Minibinder variants against an HTH arsR-type domain-containing protein

Target sequence: MTPLSKDFAPLALEATELLKALAHPERLIICCQLRDTEMSVGDIETTLGIKQPRLSRELSKLRDTGLVQTRRESKLVFYTLSDKPRVREMVDAVCAVMLGKTAPKTGGEAGSPKLKPNRPGGYGVFARTGS

Starting binder sequence: MSIRERIIRRAQNYVEDAKKKYGPRAFAEVLALFEEEDEEEEEDEEEELITYLLKSVLAALLLAFLFSAN

Folding the sequences together gives this model.
Amino acid sequence: MTPLSKDFAPLALEATELLKALAHPERLIICCQLRDTEMSVGDIETTLGIKQPRLSRELSKLRDTGLVQTRRESKLVFYTLSDKPRVREMVDAVCAVMLGKTAPKTGGEAGSPKLKPNRPGGYGVFARTGS
Amino acid sequence: MSIRERIIRRAQNYVEDAKKKYGPRAFAEVLALFEEEDEEEEEDEEEELITYLLKSVLAALLLAFLFSAN
């Protein structure tokens, strides 16, 4: 006779592990950016302003926890958000709260699906200037 | 207001809403799940505050997830 609470505890632990990996501002910003596009290490560095060797350390932590995945193309390694729906759901929620995404508005560009070109500079302005 | 101050304000508002919705005791119990040692990271006091607020937001989100799963 096993209570349903035992099945609930592993689910809570899994969610907690994923959320713990997001509990660092730079890792959060990386995941938020990766929701919309695939990025090489160089793209992440230039777009988000996160310098080496710290960037490699944060990417390794994200990879080890399963929040991001990689693919290799020639000499480059590209990062994307994990394909697991739970990861995307959690990242979406945290990014909306912390970074002020306007997802609740009804003014989305529903009529124009755009392939996401790499565009440096957009998100790199977060908290990098001396306050 | 700086971007950092905006992030802090939004986190505080979200956390206050979660404490009101689920109760401050339930929030504290879930927040404790995030109170692990970050021994290898050296952070200044501002980064520690933002990390703590981020953990608080994550606790609020975990509560919302658990409530939704029930």

All structures and outcomes here come from computing and comparing predicted complexes, not from measurement.

1. The starting binder is the first template, the design to beat. What follows from mutating its isoleucine 3 to leucine, arginine 10 to serine, glutamate 41 to tyrosine and valine 57 to tryptophan? Ile3 has no steady contact, Arg10 hydrogen-bonds to the target backbone at Ala96 and Val97, Glu41 hydrogen-bonds to target His24, and Val57 rests on target Val97 and Met98. The modelled interaction gets weaker. No reliable pose emerges, perhaps because hydrogen bonds are lost or tryptophan crowds a site that fits valine.

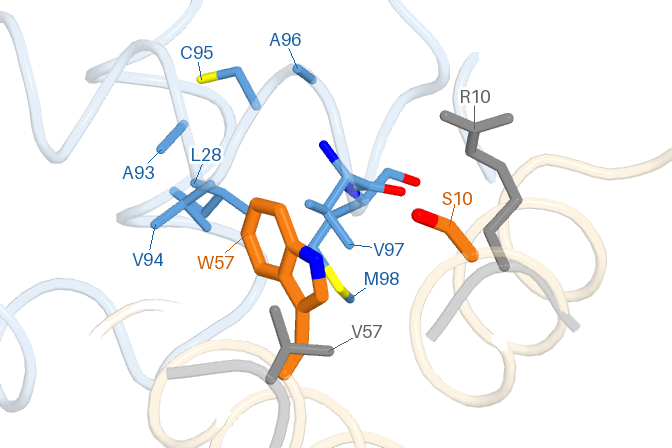
Arginine 10 to serine and valine 57 to tryptophan near target Ala96, Val97 and Met98, with old side chains gray, new ones orange and target residues blue. Each close-up shows one of several predicted models, with close polar atoms joined by dashes; the discussion ignores those that don't recur across predictions.

2. How does the binder fare with aspartate 17 to arginine, phenylalanine 65 to isoleucine and alanine 69 to leucine? Asp17 is off the interface, Phe65 lies against target Leu11 and Ala15, and Ala69 grazes target Phe8. This variant is predicted to improve binding and becomes the template. Ile65 meets target Ala15 and Met90, Leu69 takes over target Leu11, and Arg17 stays free. The two aliphatic side chains may cover this nonpolar patch better together.

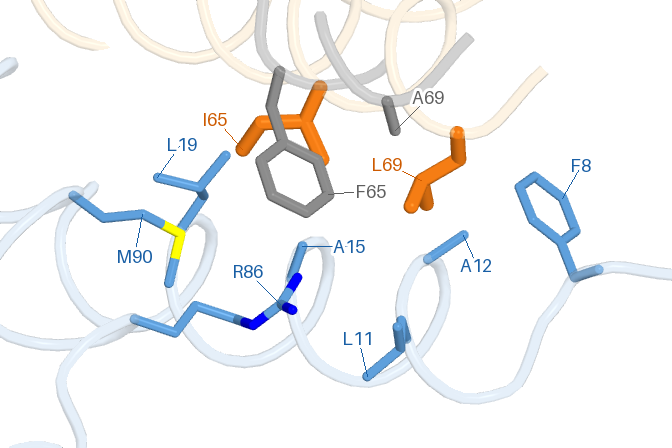
Phenylalanine 65 to isoleucine and alanine 69 to leucine beside target Phe8, Leu11, Ala15 and Met90.

3. Binder Phe34 leans on target Leu19 and Lys20, while Glu43 has no steady partner. What comes of phenylalanine 34 to isoleucine with glutamate 43 to tyrosine? The modelled interaction gets much weaker. Ile34 only brushes target Lys20 and Tyr43 only brushes target His24, although binder Leu69 gains target Phe8. Isoleucine probably lacks the reach of the aromatic ring.

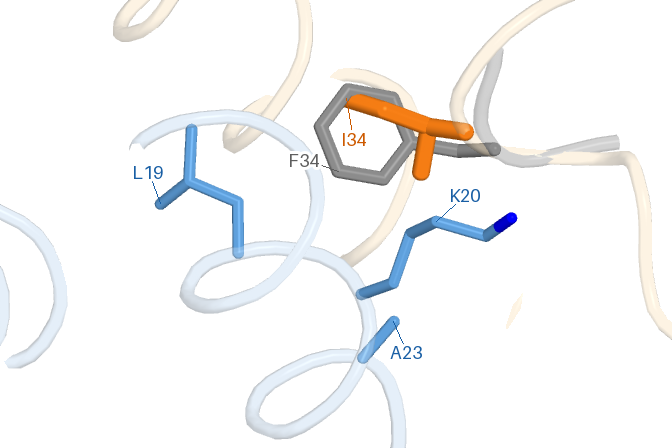
Phenylalanine 34 to isoleucine near target Leu19, Lys20 and Ala23.

4. What about isoleucine 7 to methionine, lysine 20 to arginine and leucine 54 to phenylalanine? Ile7 touches target Met98 and Leu99, the binder's Lys20 has no lasting contact, and Leu54 nestles among target Ala23, His24, Pro25, Leu28 and Met98. Together they are predicted to impair binding severely. The binder cannot be placed with confidence, plausibly because a rigid ring does not fit the enclosed site around position 54.

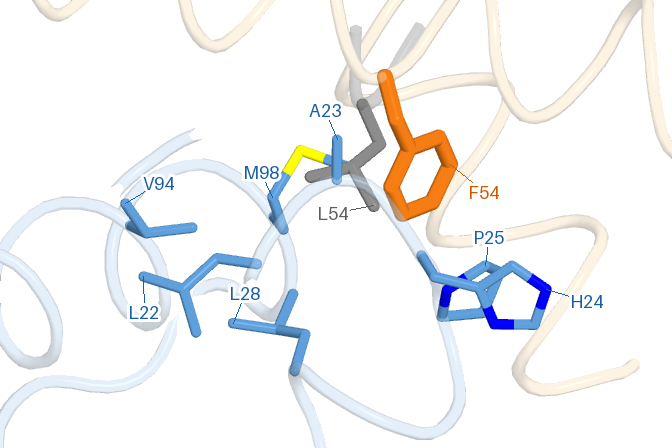
Leucine 54 to phenylalanine among target Ala23, His24, Pro25, Leu28 and Met98.

5. Binder Leu54 occupies that same pocket, and Arg10 hydrogen-bonds to the backbone of target Val97 while touching Gly100. What do arginine 10 to asparagine and leucine 54 to glutamine do? A far weaker modelled interaction results, with no dependable pose. Burying a polar amide in a largely nonpolar pocket is likely costly, and asparagine may be too short to replace arginine.

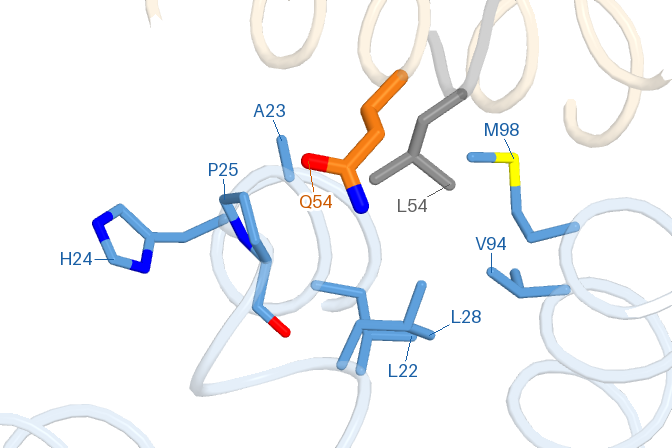
Leucine 54 to glutamine among target Ala23, Pro25, Leu28 and Met98.

6. How do arginine 25 to valine, phenylalanine 34 to valine, leucine 62 to tyrosine and leucine 69 to tryptophan combine? Arg25 is off the interface, Phe34 covers target Leu19 and Lys20, Leu62 meets target Ala15, Thr16 and Leu19, and Leu69 touches target Leu11. The set is predicted to impair binding greatly. Without a trustworthy pose the cause is uncertain, but lost reach at 34 and added bulk at 62 and 69 are all candidates.

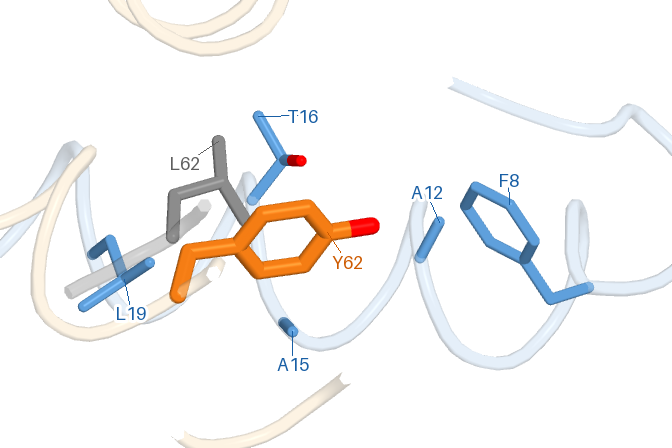
Leucine 62 to tyrosine beside target Ala15, Thr16 and Leu19.

7. Binder Ile7 sits on target Met98 and Leu99, and Ser68 has no steady contact. What is the effect of isoleucine 7 to methionine with serine 68 to alanine? The modelled interaction is essentially unchanged, so the template stays. Met7 keeps both partners, Ala68 remains free, and binder Lys55 picks up target Ala23. Flexible, nonpolar methionine seems an adequate substitute, which points further suspicion at Phe54 in variant 4.

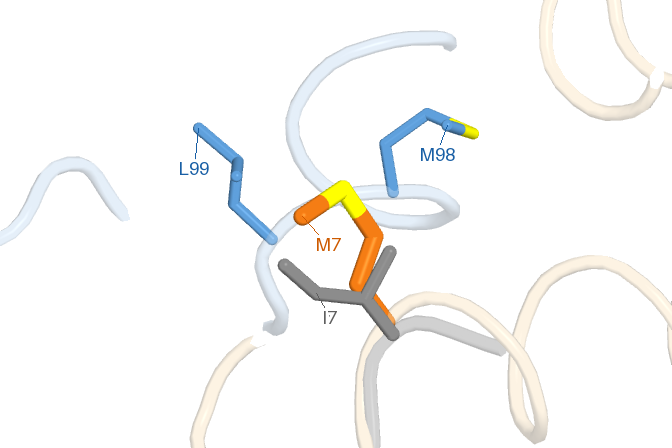
Isoleucine 7 to methionine beside target Met98 and Leu99.

8. What if the mutations are isoleucine 7 to leucine, arginine 25 to lysine and glutamate 29 to phenylalanine? Ile7 contacts target Met98 and Leu99, Arg25 has no partner, and Glu29 skims target Met1. The modelled interaction weakens sharply. Leu7 retains only target Leu99, and neither Lys25 nor Phe29 makes steady contact. Losing target Met98, which isoleucine and methionine both reach, may matter, though the other mutations could contribute.

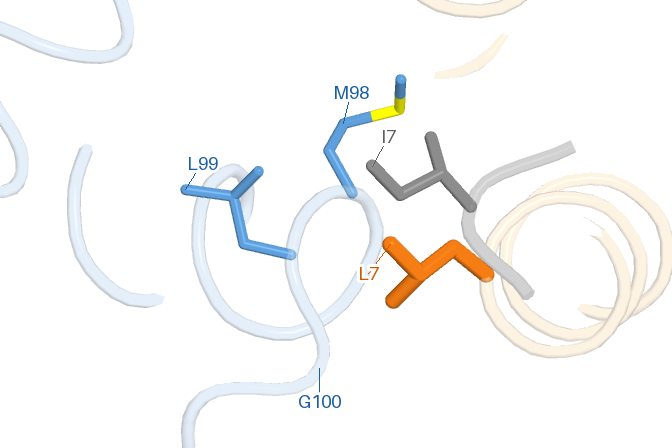
Isoleucine 7 to leucine near target Met98, Leu99 and Gly100.

9. Where do arginine 10 to histidine, alanine 11 to lysine and leucine 62 to tyrosine lead? Arg10 engages target Val97 and Gly100, Ala11 lightly touches target Val97 and Met98, and Leu62 spans target Ala15, Thr16 and Leu19. They are predicted to impair binding badly. The binder shifts: His10 disengages, Tyr62 keeps only target Thr16, and Ile7 loses target Leu99. Lys11 hydrogen-bonds to the backbone of target Val97 and meets Met98, but the larger residues at 11 and 62 may push the helices out of place.

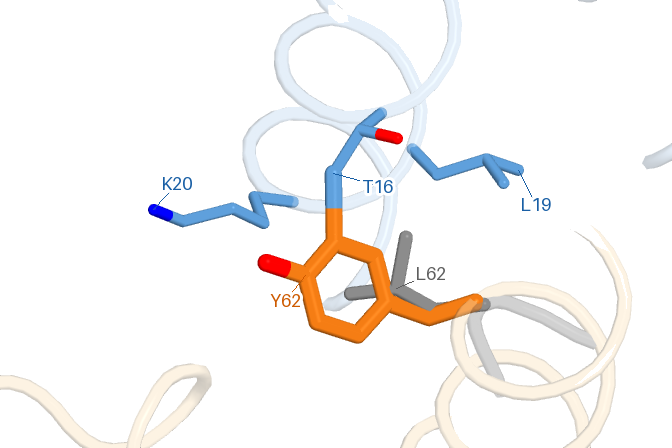
Leucine 62 to tyrosine near target Thr16, Leu19 and Lys20, with the old binder laid onto the new pose.

10. Binder Phe34 contacts target Leu19 and Lys20, and Leu58 sits among target Leu19, Leu22, Ala23 and Val94. What happens with phenylalanine 34 to glutamate and leucine 58 to arginine? The modelled interaction becomes far weaker, and no convincing pose remains. Both mutations put charge against nonpolar surface, where shedding water probably costs more than any new contact repays.

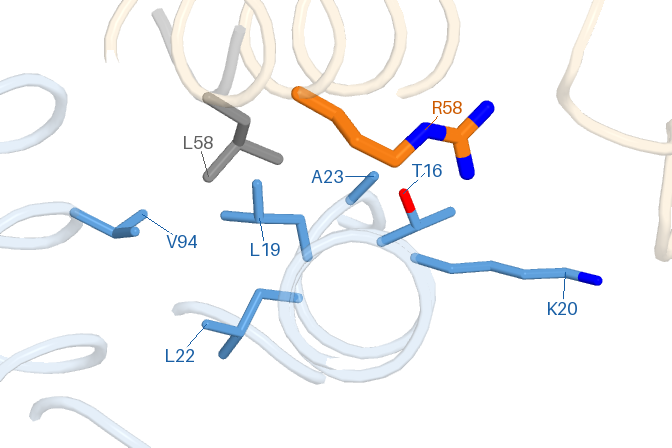
Leucine 58 to arginine among target Leu19, Leu22, Ala23 and Val94.

11. How does the template respond to arginine 10 to tryptophan and arginine 25 to leucine? Arg10 hydrogen-bonds to target Val97 and touches Gly100, whereas Arg25 has no steady contact. The pair is predicted to impair binding. Trp10 lies on target Val97 without the hydrogen bond or the Gly100 contact, and Leu25 stays free. Binder Phe34 gains target Ala23, but binder Leu58 loses target Leu19. A slender polar side chain may suit the end of this target helix better than a broad ring.

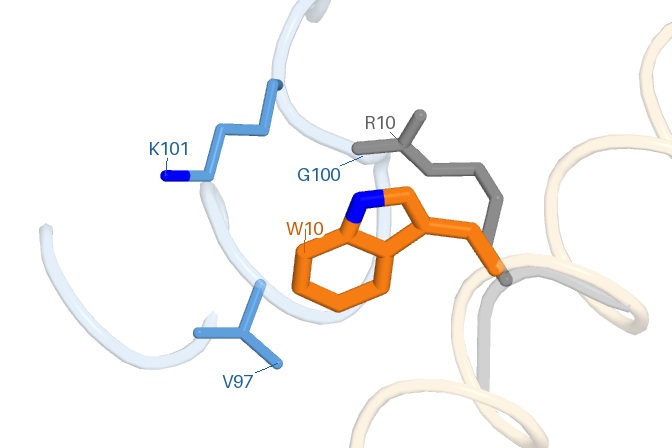
Arginine 10 to tryptophan near target Val97, Gly100 and Lys101, with the old binder laid onto the new pose.

12. What results from leucine 33 to isoleucine, threonine 51 to isoleucine, leucine 61 to isoleucine and serine 68 to alanine? Leu33 grazes target Thr16 and Lys20, Thr51 rests on target Pro25, Leu61 meets target Ala93 and Val94, and Ser68 is free. The modelled interaction gets stronger, making this the new template. Ile33 settles against target Lys20, Ile51 and Ile61 keep the same partners, and Ala68 has none. Binder Glu41 gains a salt bridge to target Arg54, and binder Leu69 reaches target Phe8. Snugger nonpolar packing is a plausible reason, though no single mutation can be credited.

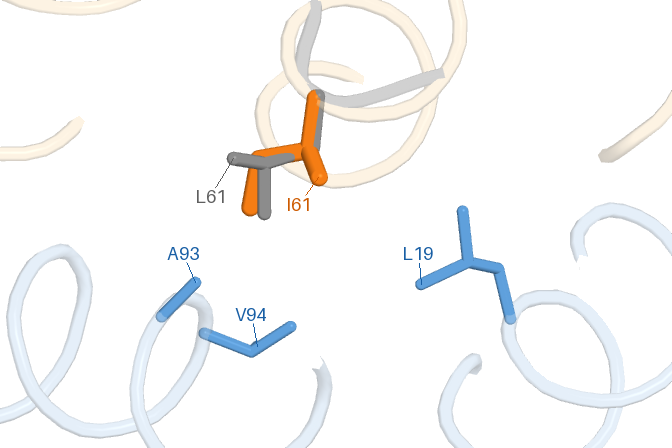
Leucine 61 to isoleucine near target Leu19, Ala93 and Val94, with the old binder laid onto the new pose.

13. Binder Arg10 now touches only target Gly100, Ile50 brushes target Pro25, and Leu58 fills the space among target Leu19, Leu22, Ala23 and Val94. What do arginine 10 to glutamate, isoleucine 50 to tyrosine and leucine 58 to tryptophan bring? They are predicted to impair binding heavily, leaving the pose unresolved. Tryptophan is probably too large for the site at 58, although the charge reversal and the tyrosine may share responsibility.

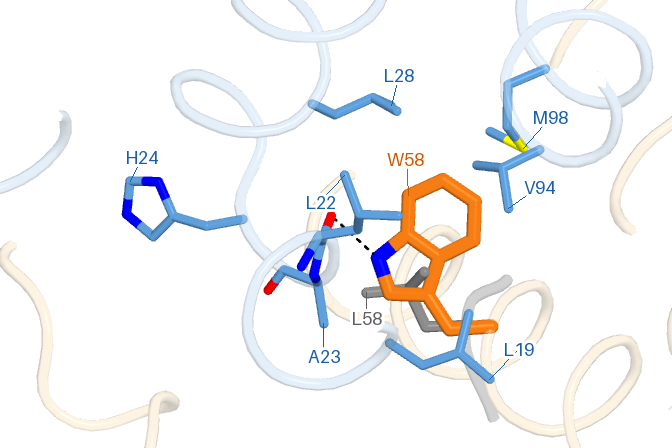
Leucine 58 to tryptophan among target Leu19, Leu22, Ala23 and Val94.

14. What of tyrosine 14 to phenylalanine, glutamate 36 to leucine, glutamate 43 to arginine and leucine 54 to phenylalanine? Tyr14 lies on target Val97, Glu36 forms a salt bridge with target Lys20, Glu43 is free, and Leu54 occupies its pocket by target Pro25 and Met98. The modelled interaction is much weaker, with no reliable placement. As in variant 4, Phe54 may crowd the pocket, and Leu36 cannot form a salt bridge.

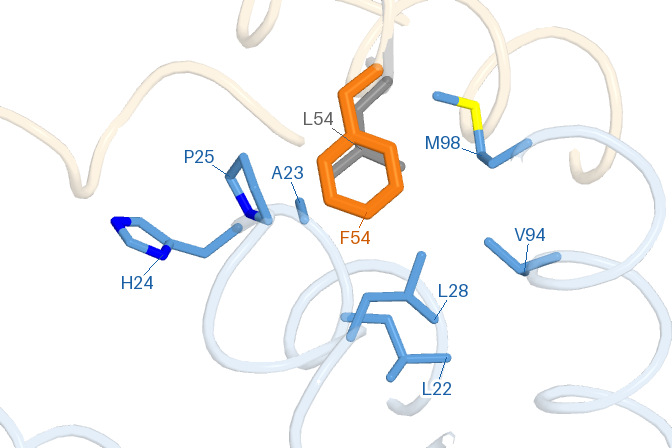
Leucine 54 to phenylalanine beside target His24, Pro25, Leu28 and Met98.

15. How do arginine 10 to leucine, arginine 17 to glutamate and leucine 69 to serine play out? Arg10 touches target Gly100, Arg17 has no partner, and Leu69 covers target Phe8, Leu11 and Ala12. This variant is predicted to impair binding greatly. Ser69 merely skims target Phe8, and the binder shifts, bringing Leu10 onto target Val97 and Met98, Ile3 onto target Leu28 and Ile7 onto target Pro25. Meanwhile binder Glu41, Leu54 and Val57 lose target Arg54, Leu28 and Val97, respectively. Removing a nonpolar anchor at one end while adding one elsewhere may tip the binder.

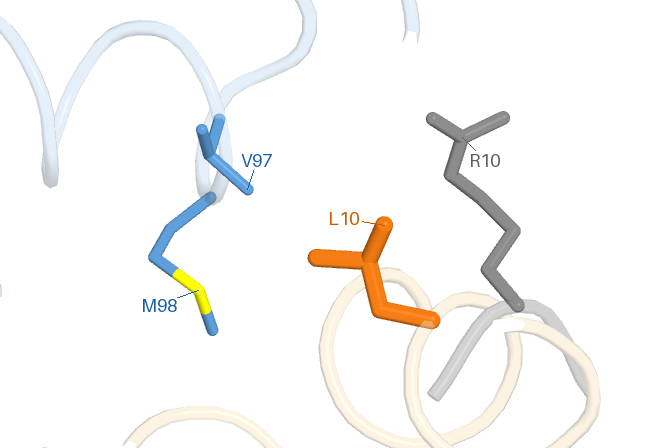
Arginine 10 to leucine near target Val97 and Met98, with the old binder laid onto the new pose.

16. What if arginine 10 to leucine and leucine 69 to serine come instead with tyrosine 14 to aspartate? Arg10 and Leu69 start with the same partners as before, and Tyr14 rests on target Val97. The modelled interaction again gets far weaker. Leu10 meets target Val97 and Met98, Asp14 disengages, and Ser69 hardly reaches target Leu11. The shifted binder suffers the same losses at Glu41, Leu54 and Val57, while its Ile3 gains target Leu28 and its Arg6 hydrogen-bonds to the backbone of target Met98. The repetition suggests that the shared mutations drive the shift.

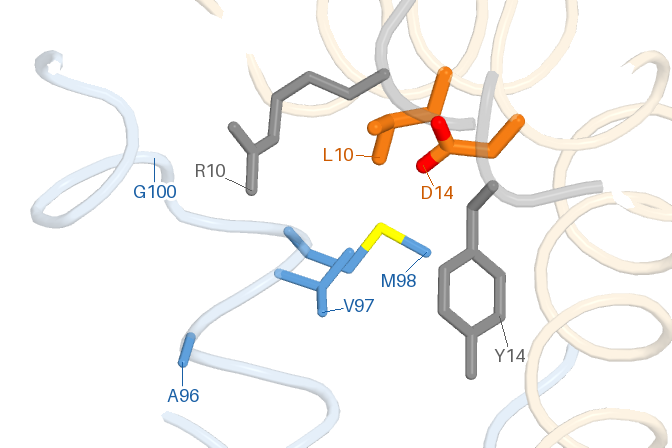
Arginine 10 to leucine and tyrosine 14 to aspartate near target Ala96, Val97, Met98 and Gly100.

17. Binder Glu43 lacks a steady contact, and Asn70 just reaches target Phe8. What follows from glutamate 43 to tyrosine and asparagine 70 to glutamine? They are predicted to improve binding, and both are kept. Tyr43 grazes target His24, and Gln70 grazes target Leu4 and Phe8, contacts too light to explain the gain. Since Tyr43 is tolerated here, Ile34 looks the likelier cause of the decline in variant 3.

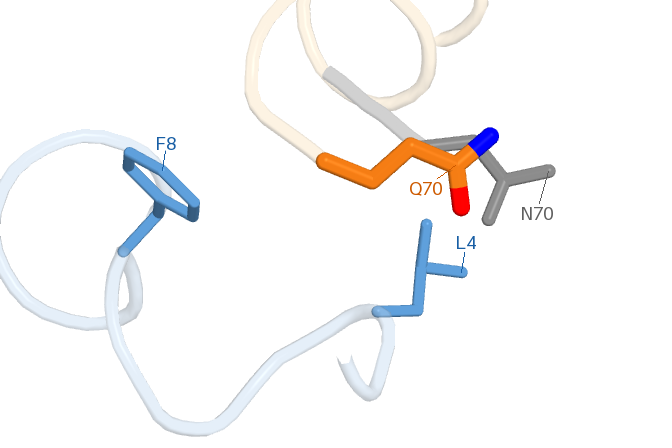
Asparagine 70 to glutamine near target Leu4 and Phe8.

Variant 17 is the best design overall and also carries the mutations of variants 2 and 12. Its interface is confidently predicted, and its modelled interaction is far stronger than that of the starting binder.

Final binder sequence: MSIRERIIRRAQNYVERAKKKYGPRAFAEVLAIFEEEDEEEEYDEEEELIIYLLKSVLAAILLAILFALQ

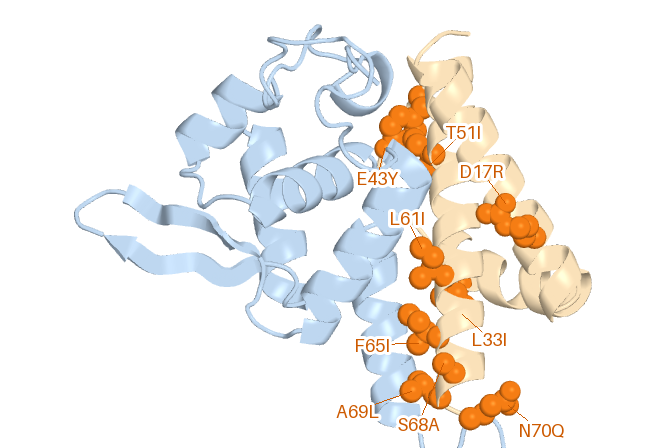
The whole final complex, with the target pale blue, the binder pale orange and side chains that differ from the start as orange spheres.

Against this target, the predictions favor a binder helix with a stripe of medium-sized aliphatic side chains. Leu54 and Leu58 form its center, in the nonpolar surface between target Leu19 to Leu28 and target Val94 to Met98. Binder Ile51, Val57, Ile61 and Leu62 flank them, and Ile65, Leu66 and Leu69 extend the stripe toward target Ala15, Ala12 and Phe8. Along one edge, the favored binder has isoleucine or methionine at 7 against target Met98, with Arg10 and Tyr14 by target Val97. Along the other, it has aromatic Phe34 over target Leu19, with Ile33 and acidic Glu36 at target Lys20.

Because the mutations come in groups, the lessons for single positions are inferences. The predictions argue against large rings at binder positions 54, 58 and 62, polar or charged groups at 54 and 58, smaller side chains at 34 and 69, and replacing Arg10. They favor keeping the central leucines and refining the nonpolar fit around them.